# Shaping a minibinder against a Streptomyces protease prodomain protein

An exposed strand poses an awkward chemical problem: its backbone is already well served by water, so a binder must replace those hydrogen bonds while fitting the side chains around them. At this site, on an alpha-lytic protease prodomain-containing protein from an unclassified Streptomyces, aromatic rings, polar loops and charges of both signs lay close together.

Target sequence: MIAASIGGALALTTTTVAQAAPPPLTDPVKASAIAGQLGNERTAGVYYRNGRVVVAVTDEAAAETVRSAGAVAEVVPYSTSDLDSAKEELDQLTGIPNTAWSVDQSTNRVDVQIYDGVSTADRSRIENAVSGYGDAVDITGLRT

Starting minibinder, 77 residues: MKEEFDLTVEPYSINGKKSVKIKVDNNEIILPISDDTILYSIKFQIEIDDKLYLISIVVRYEDGKFVILETDIEEIR

In silico complex, binder last:
């Protein structure tokens, strides 16, 4: 229903404006709720791009659901479930100080940062733990 | 008798590269981040006072600021 109902006594009848597309979704909380409804195997998070909220999805049907709600959809190769699996491998590598990892929803990767003081053996343990995840994991080890 | 750490998360930039600076008491890490990410789930291992901790945070980036949504601190050894 349109705001145009409206004033009532007007000689002009307000026509409901058909909305061919929903208003742009700008609230990341609502976008995250859509991702939650689609599930962790069909989505890969929420981020901004060019002032628009983007929902990362793993299939075109999920993308259509996102677009119908007014958000931008991006089809990506790795779901939240895939990225969480890589995180769980990293979570089991406790005992290595000077390491960090995070999920980067805008690049569809888990980013691993290795800081100064991590041994070659421990670096190899990290690389081996995520070796099955291909491009889903990006390791930055600094030589300085 | 330790209650909790002072944990802060701040925007940080090195050579135009967006990062997050995470301070835990007198210790800090700097982690590069993408410009576009809204919600960050970060885990890191750091030694504080001869103990190793696994620290997990979830932060939301909005209007140039980080809002901490969740924290978890686990002593590993």
């Amino acid at each position: 229903m349109i705001a145009a109902s409206i004033g009532g006594a007007l000689a002009l009848t307000t026509t409901t404006v058909a909305q061919a597309a929903p208003p742009p979704l700008t609230d990341p909380v609502k976008a995250s709720a859509i991702a939650g409804q689609l599930g962790n195997e069909r989505t890969a998070g929420v981020y901004y791009r060019n002032g628009r909220v983007v929902v990362a999805v793993t299939d075109e049907a999920a993308a259509e659901t996102v677009r119908s709600a007014g958000a931008v959809a991006e089809v990506v190769p790795y779901s939240t479930s895939d990225l969480d699996s890589a995180k769980e491998e990293l979570d089991q590598l406790t005992g290595i100080p000077n390491t960090a990892w995070s999920v980067d929803q805008s690049t569809n990767r888990v980013d691993v940062q290795i800081y100064d003081g991590v041994s070659t053996a421990d670096r190899s343990r990290i690389e081996n733990a995520v070796s099955g995840y291909g491009d889903a994991v990006d390791i930055t080890g600094l030589r300085t | 008798m330790k209650e909790e750490f002072d944990l802060t998360v701040e925007p940080y930039s090195i050579n135009g590269k967006k990062s997050v600076k995470i301070k835990v008491d007198n210790n800090e890490i700097i982690l590069p981040i993408s410009d576009d990410t809204i919600l960050y789930s970060i885990k890191f291992q750091i030694e504080i006072d001869d103990k190793l901790y696994l620290i997990s945070i979830v932060v939301r980036y909005e209007d140039g600021k980080f809002v901490i949504l969740e924290t978890d601190i686990e002593e590993i050894r």

Binding was never measured, and every structure and outcome described here is a computational prediction.

In the starting model, the binder's fourth strand paired with the backbone of target N98, T99 and W101. Its third strand lay against target Q113 and Y115, and the intervening loop reached target Y48 and D104. Each variant was made from, and compared with, the best design so far, called the reference. Mutations always refer to the binder.

## 1. P32A and Q45M

Mutations P32A and Q45M sent predicted affinity sharply down. In the fourth strand, Q45 had hydrogen-bonded to target T99 and the backbone of target L93, G95 and I96. Methionine preserved the strand pairing and packed against target T94 and W101, but lost those side-chain bonds. Since P32 had only grazed target Q113, the missing amide seemed the likelier cause, although the mutations were not separated.

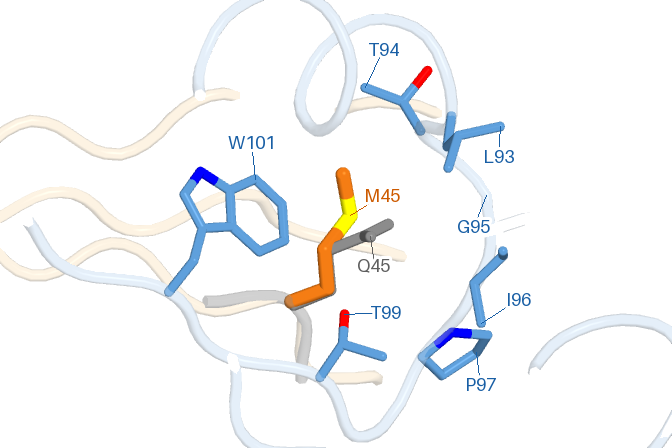
Q45M, with the old side chain gray, the new one orange, and target residues, including L93, G95, I96 and T99, blue. In every panel, a dashed line is a polar contact in that particular model; the discussion ignores those that don't recur across predictions.

## 2. I76V

For I76V, predicted binding to the target was steady. Near the binder's C-terminus, either side chain rested against target T94, suggesting that isoleucine's extra carbon added little. Elsewhere, binder T37 lost its hydrogen bond to target S106. The starting design remained the reference.

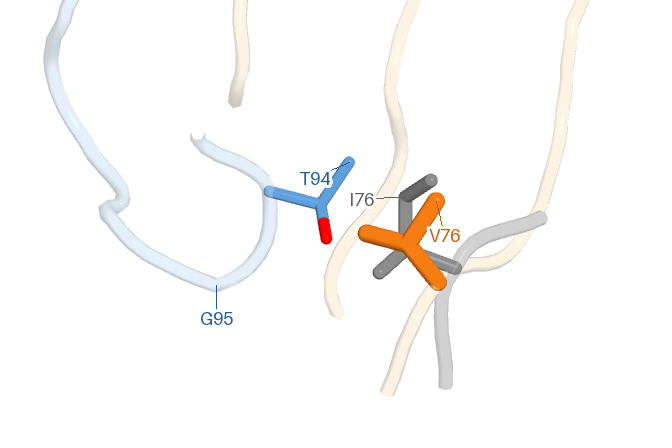
I76V beside target T94 and G95.

## 3. L31I and L54K

With L31I and L54K, the binder was predicted to grip the target worse. In the third strand, position 31 gave up its packing against target Q113. In the fifth, lysine exchanged leucine's contact with target W101 for a hydrogen bond to the backbone of target D91. Binder S34 and Q45 also lost contacts. Uncovering the tryptophan may have been costly, but either mutation could have contributed.

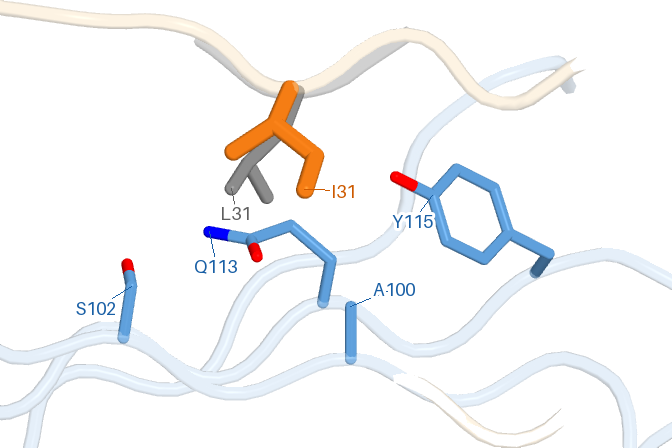
L31I near target A100, S102, Q113 and Y115.

## 4. I30L and T37Y

Following I30L and T37Y, computed binding was essentially unaltered, and neither was kept. Position 30 bonded to target Y115 through its backbone, which leucine could do equally well. In the loop, tyrosine abandoned threonine's hydrogen bonds to target D104 and S106 and found no stable partner. Those bonds may have been dispensable, or offset by a new salt bridge between binder D36 and target R49.

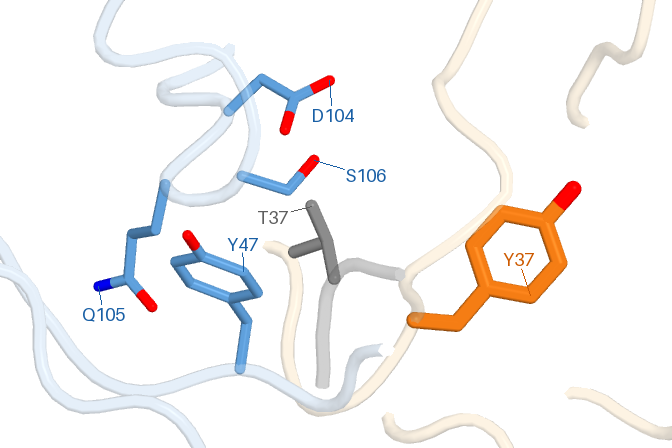
T37Y with target Y47, D104, Q105 and S106.

## 5. K43N and R77Q

The binder was altered by K43N and R77Q. Its modelled grip stayed much as it was, and the reference stood. In the fourth strand, asparagine lost lysine's salt bridge to target D91, but kept the pairing with target W101 and added a hydrogen bond to that residue's backbone, perhaps in compensation. The terminal residue 77 made no lasting contact in either form.

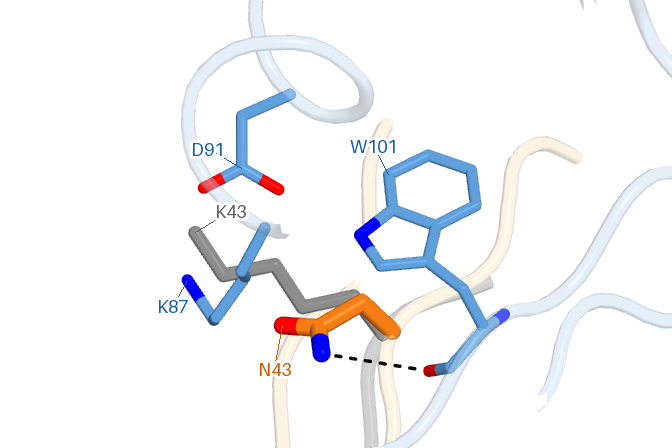
K43N beside target K87, D91 and W101.

## 6. L39M and R77Q

Mutations L39M and R77Q left predicted affinity flat and were not carried forward. Loop residue 39 only brushed target Q105 before and after, and residue 77 again had no regular partner, so little at the interface changed.

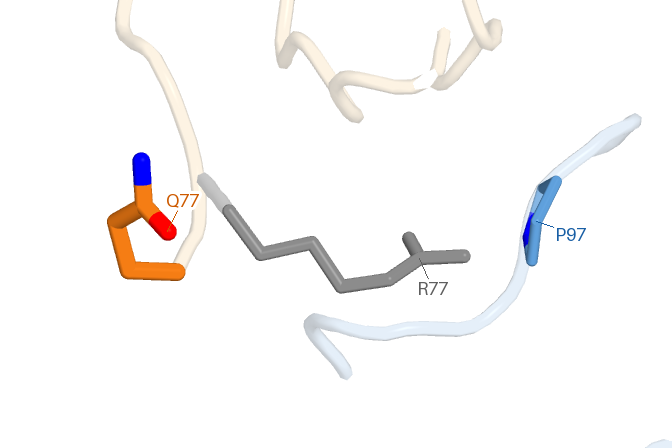
R77Q shown with target P97.

## 7. L39M and S41L

For L39M with S41L, expected binding held level. Methionine had no stable contact this time. In the fourth strand, S41 had skimmed target W101, S102 and V103, whereas leucine leaned against target K87. The hydrocarbon stem of a lysine can support such packing, but no net benefit appeared, and the reference was retained.

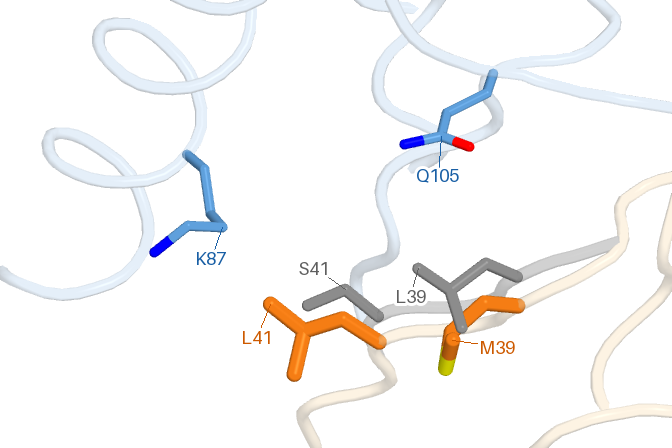
S41L and L39M with target K87 and Q105.

## 8. Q45N

With Q45N, the modelled binder held the target less well. Asparagine offers the same amide on a shorter arm. It still bonded to target I96 and T99, but no longer reached the backbone of target L93 and G95 or packed against target T94 and W101. This single mutation suggested that reach mattered, while the earlier methionine hinted that length without the amide was also insufficient.

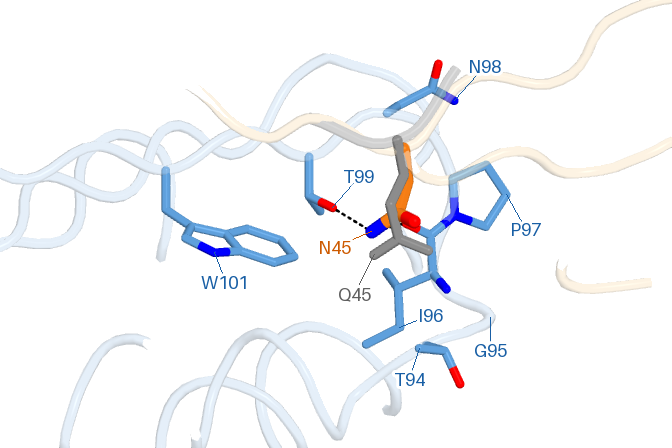
Q45N among target T94, G95, I96, P97, T99 and W101.

## 9. I14L

Following I14L, predicted binding was effectively unchanged. Neither side chain engaged the target from this first-strand position. The salt bridge between binder D36 and target R49 reappeared without evident benefit, and the mutation was set aside.

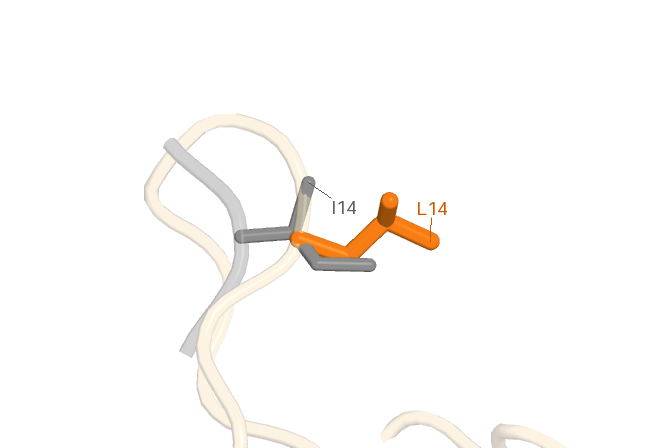
I14L, with no target residue near enough to be drawn.

## 10. E47V

The binder was changed by E47V. Its predicted grip was thereby tightened, and this variant became the reference. Both fourth-strand side chains packed against target P97, so the contacts alone did not explain the gain. Plausibly, valine suited the nonpolar proline ring better than a charged glutamate did, and its branched shape favored the strand conformation.

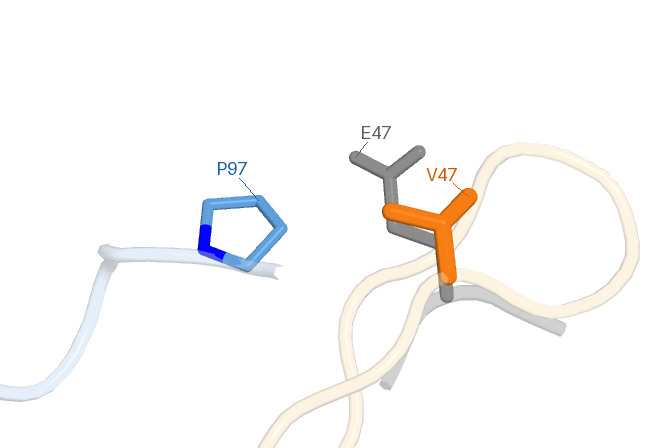
E47V beside target P97.

## 11. I29T and I30P

Mutations I29T and I30P brought computed affinity far down. Position 29 still packed against target Y115, and position 30 kept its backbone bond to that tyrosine, although binder S34 lost its hydrogen bond to target D104. These small changes hardly explained so large a fall. Proline lacks a backbone NH and may have disturbed the third strand, while threonine offered less nonpolar surface.

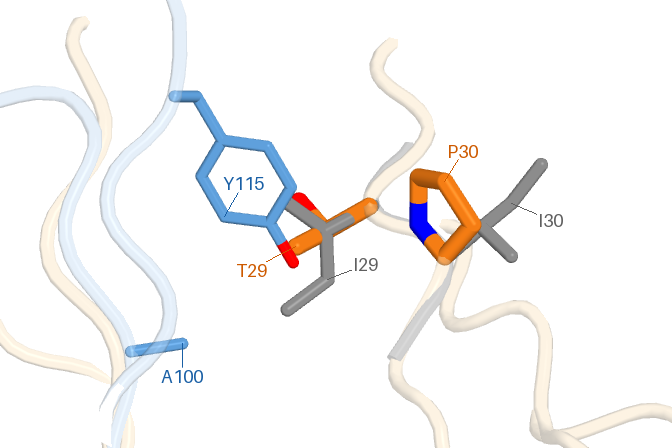
I30P and I29T with target A100 and Y115.

## 12. I30V

For I30V, modelled binding was steady, leaving the E47V design as the reference. The backbone bond to target Y115 persisted, as it had with leucine and proline, consistent with a contact that depended little on the side chain.

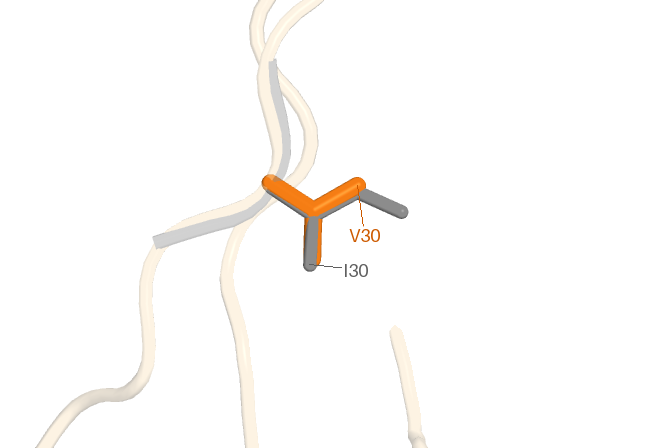
I30V, with no target residue within drawing distance.

## 13. T37V and S41E

With T37V and S41E, the binder was expected to grip better, and both mutations entered the reference. Valine, similar to threonine in shape but without its hydroxyl, packed against target D104 instead of hydrogen-bonding to target D104 and S106. Glutamate replaced serine's glancing contacts with a salt bridge to K87 on a target helix. Charge pairing was an appealing explanation, but neither mutation was tested alone.

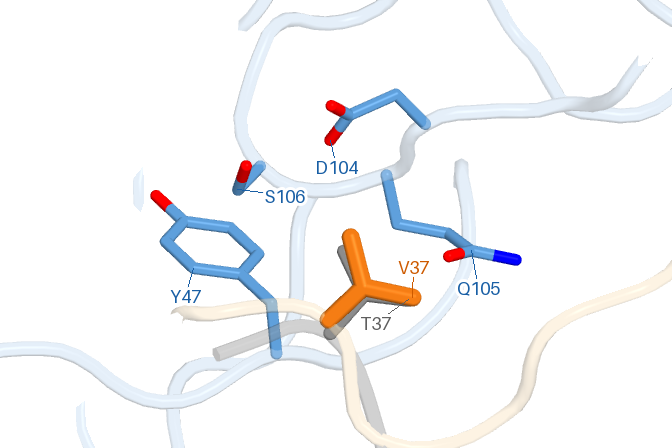
T37V near target Y47, D104, Q105 and S106.

## 14. I29W and I38V

Following I29W and I38V, predicted binding was reduced. Tryptophan lost isoleucine's packing against target Y115, and the neighboring binder I30 lost its backbone bond there, though other contacts formed elsewhere. In the loop, valine still touched target P28, V46, Y47 and Y48. The bulky ring may have displaced the third strand, or the smaller valine may have filled its hydrophobic patch less fully.

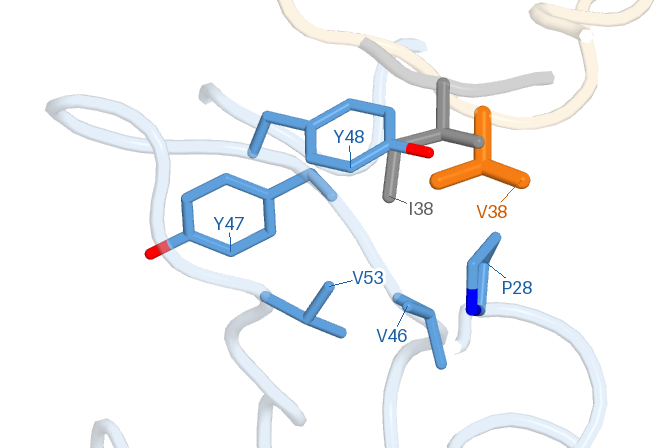
I38V among target P28, V46, Y47, Y48 and V53.

## 15. L31I and K43R

The binder was altered by L31I and K43R. Its computed grip tightened, and both were carried forward. Position 31 shifted its packing from target Q113 to target A100, while binder P32 settled against target Q113 and L142. Arginine preserved the salt bridge to target D91 and the pairing with target W101, and added packing against target K87 despite their like charges. Because L31I also appeared in variant 3, L54K now looked the likelier culprit there, although the backgrounds differed.

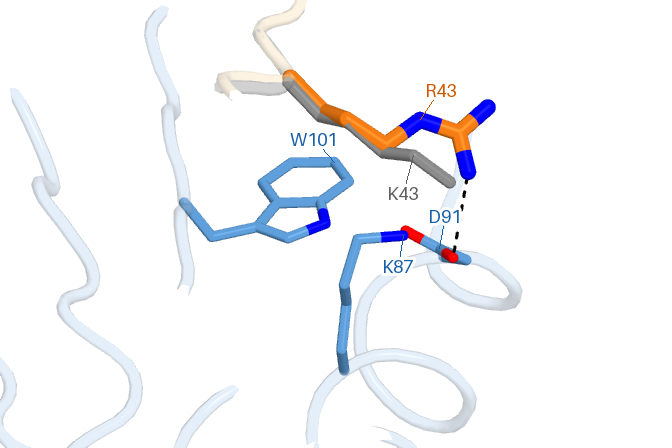
K43R beside target K87, D91 and W101.

## 16. I29M and L54Y

Mutations I29M and L54Y moved predicted affinity down. Methionine kept contact with target Y115 and also reached target N98. Tyrosine packed against target D91, T94 and W101 and bonded to the D91 backbone, while binder R43 lost its packing against target K87. The broader contacts did not explain the decline. As with lysine earlier, a polar group at position 54 may have cost more to remove from water than it repaid.

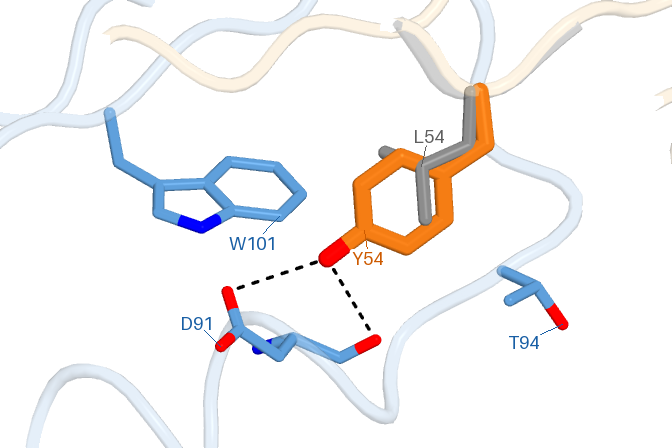
L54Y with target D91, T94 and W101.

## 17. R43K and L52V

For R43K with L52V, predicted binding was about the same, so the reference stood. Lysine maintained the interactions with target D91 and W101. In the fifth strand, valine stayed against target P97 but lost target G95. Arginine thus seemed inessential, hinting, without proving, that L31I had contributed to the gain in variant 15.

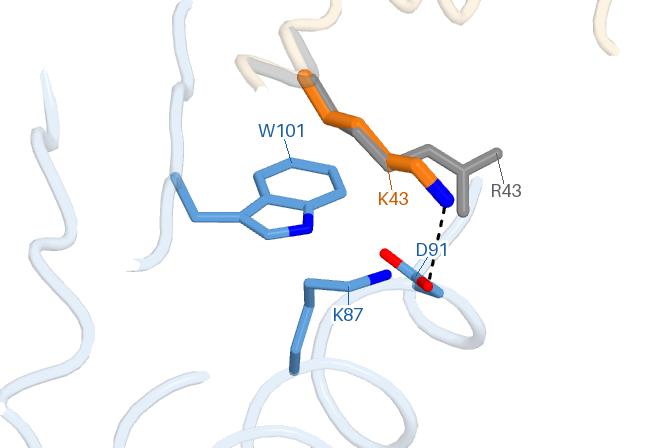
R43K near target K87, D91 and W101.

## 18. E41K

With E41K, the binder was predicted to grip far worse. Both side chains only skimmed target W101, S102 and V103, and glutamate's earlier salt bridge was no longer a steady feature of the reference, so direct contacts did not explain the loss. Longer-range repulsion was a reasonable inference, since the mutation put a positive charge near target K87 and binder R43, where neutral serine and leucine had been tolerated in the starting background.

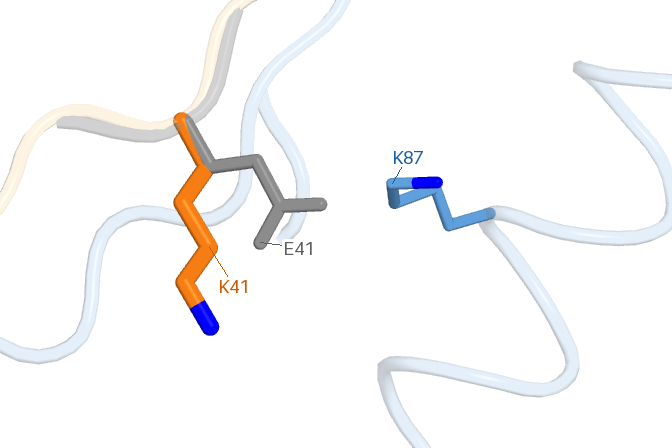
E41K shown with target K87.

## What this target wants from a binder

The best design was variant 15, which carried L31I, T37V, S41E, K43R and E47V. It was predicted to bind far better than the start, and its interface was modelled with confidence.

Final sequence: MKEEFDLTVEPYSINGKKSVKIKVDNNEIIIPISDDVILYEIRFQIVIDDKLYLISIVVRYEDGKFVILETDIEEIR

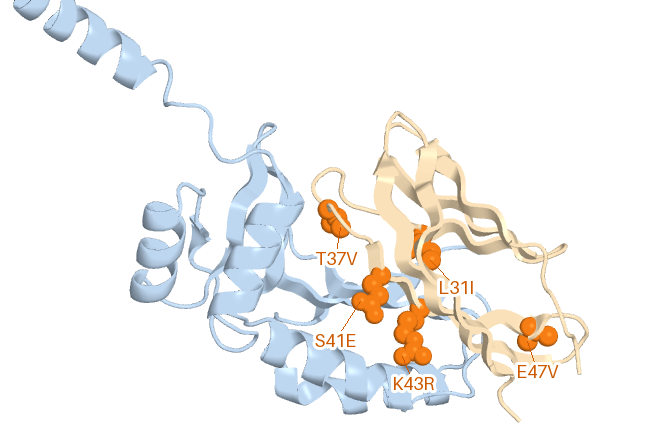
The final complex, with the target pale blue, the binder pale orange and side chains that differ from the start as orange spheres.

The predictions favored a fourth strand paired with target N98, T99 and W101, with glutamine at binder position 45 reaching into the adjacent target loop. Along that strand, they preferred valine to glutamate at 47, against target P97, and strongly preferred glutamate to lysine at 41. Position 43 was more permissive, with either arginine or lysine bridging to target D91.

Around this core, the favored design used nonpolar side chains: binder I29 against target Y115, I31 and F44 against target A100, P32 against target Q113 and L142, V37 against target D104, I38 in the patch around target Y47, and L54 against target W101. Most were changed only in pairs, and F44 not at all, so their individual worth remained uncertain.

The predictions argued most directly against shortening Q45 or placing lysine at 41. Paired mutations also cautioned against methionine at 45, proline at 30, replacing I29, and lysine or tyrosine at 54.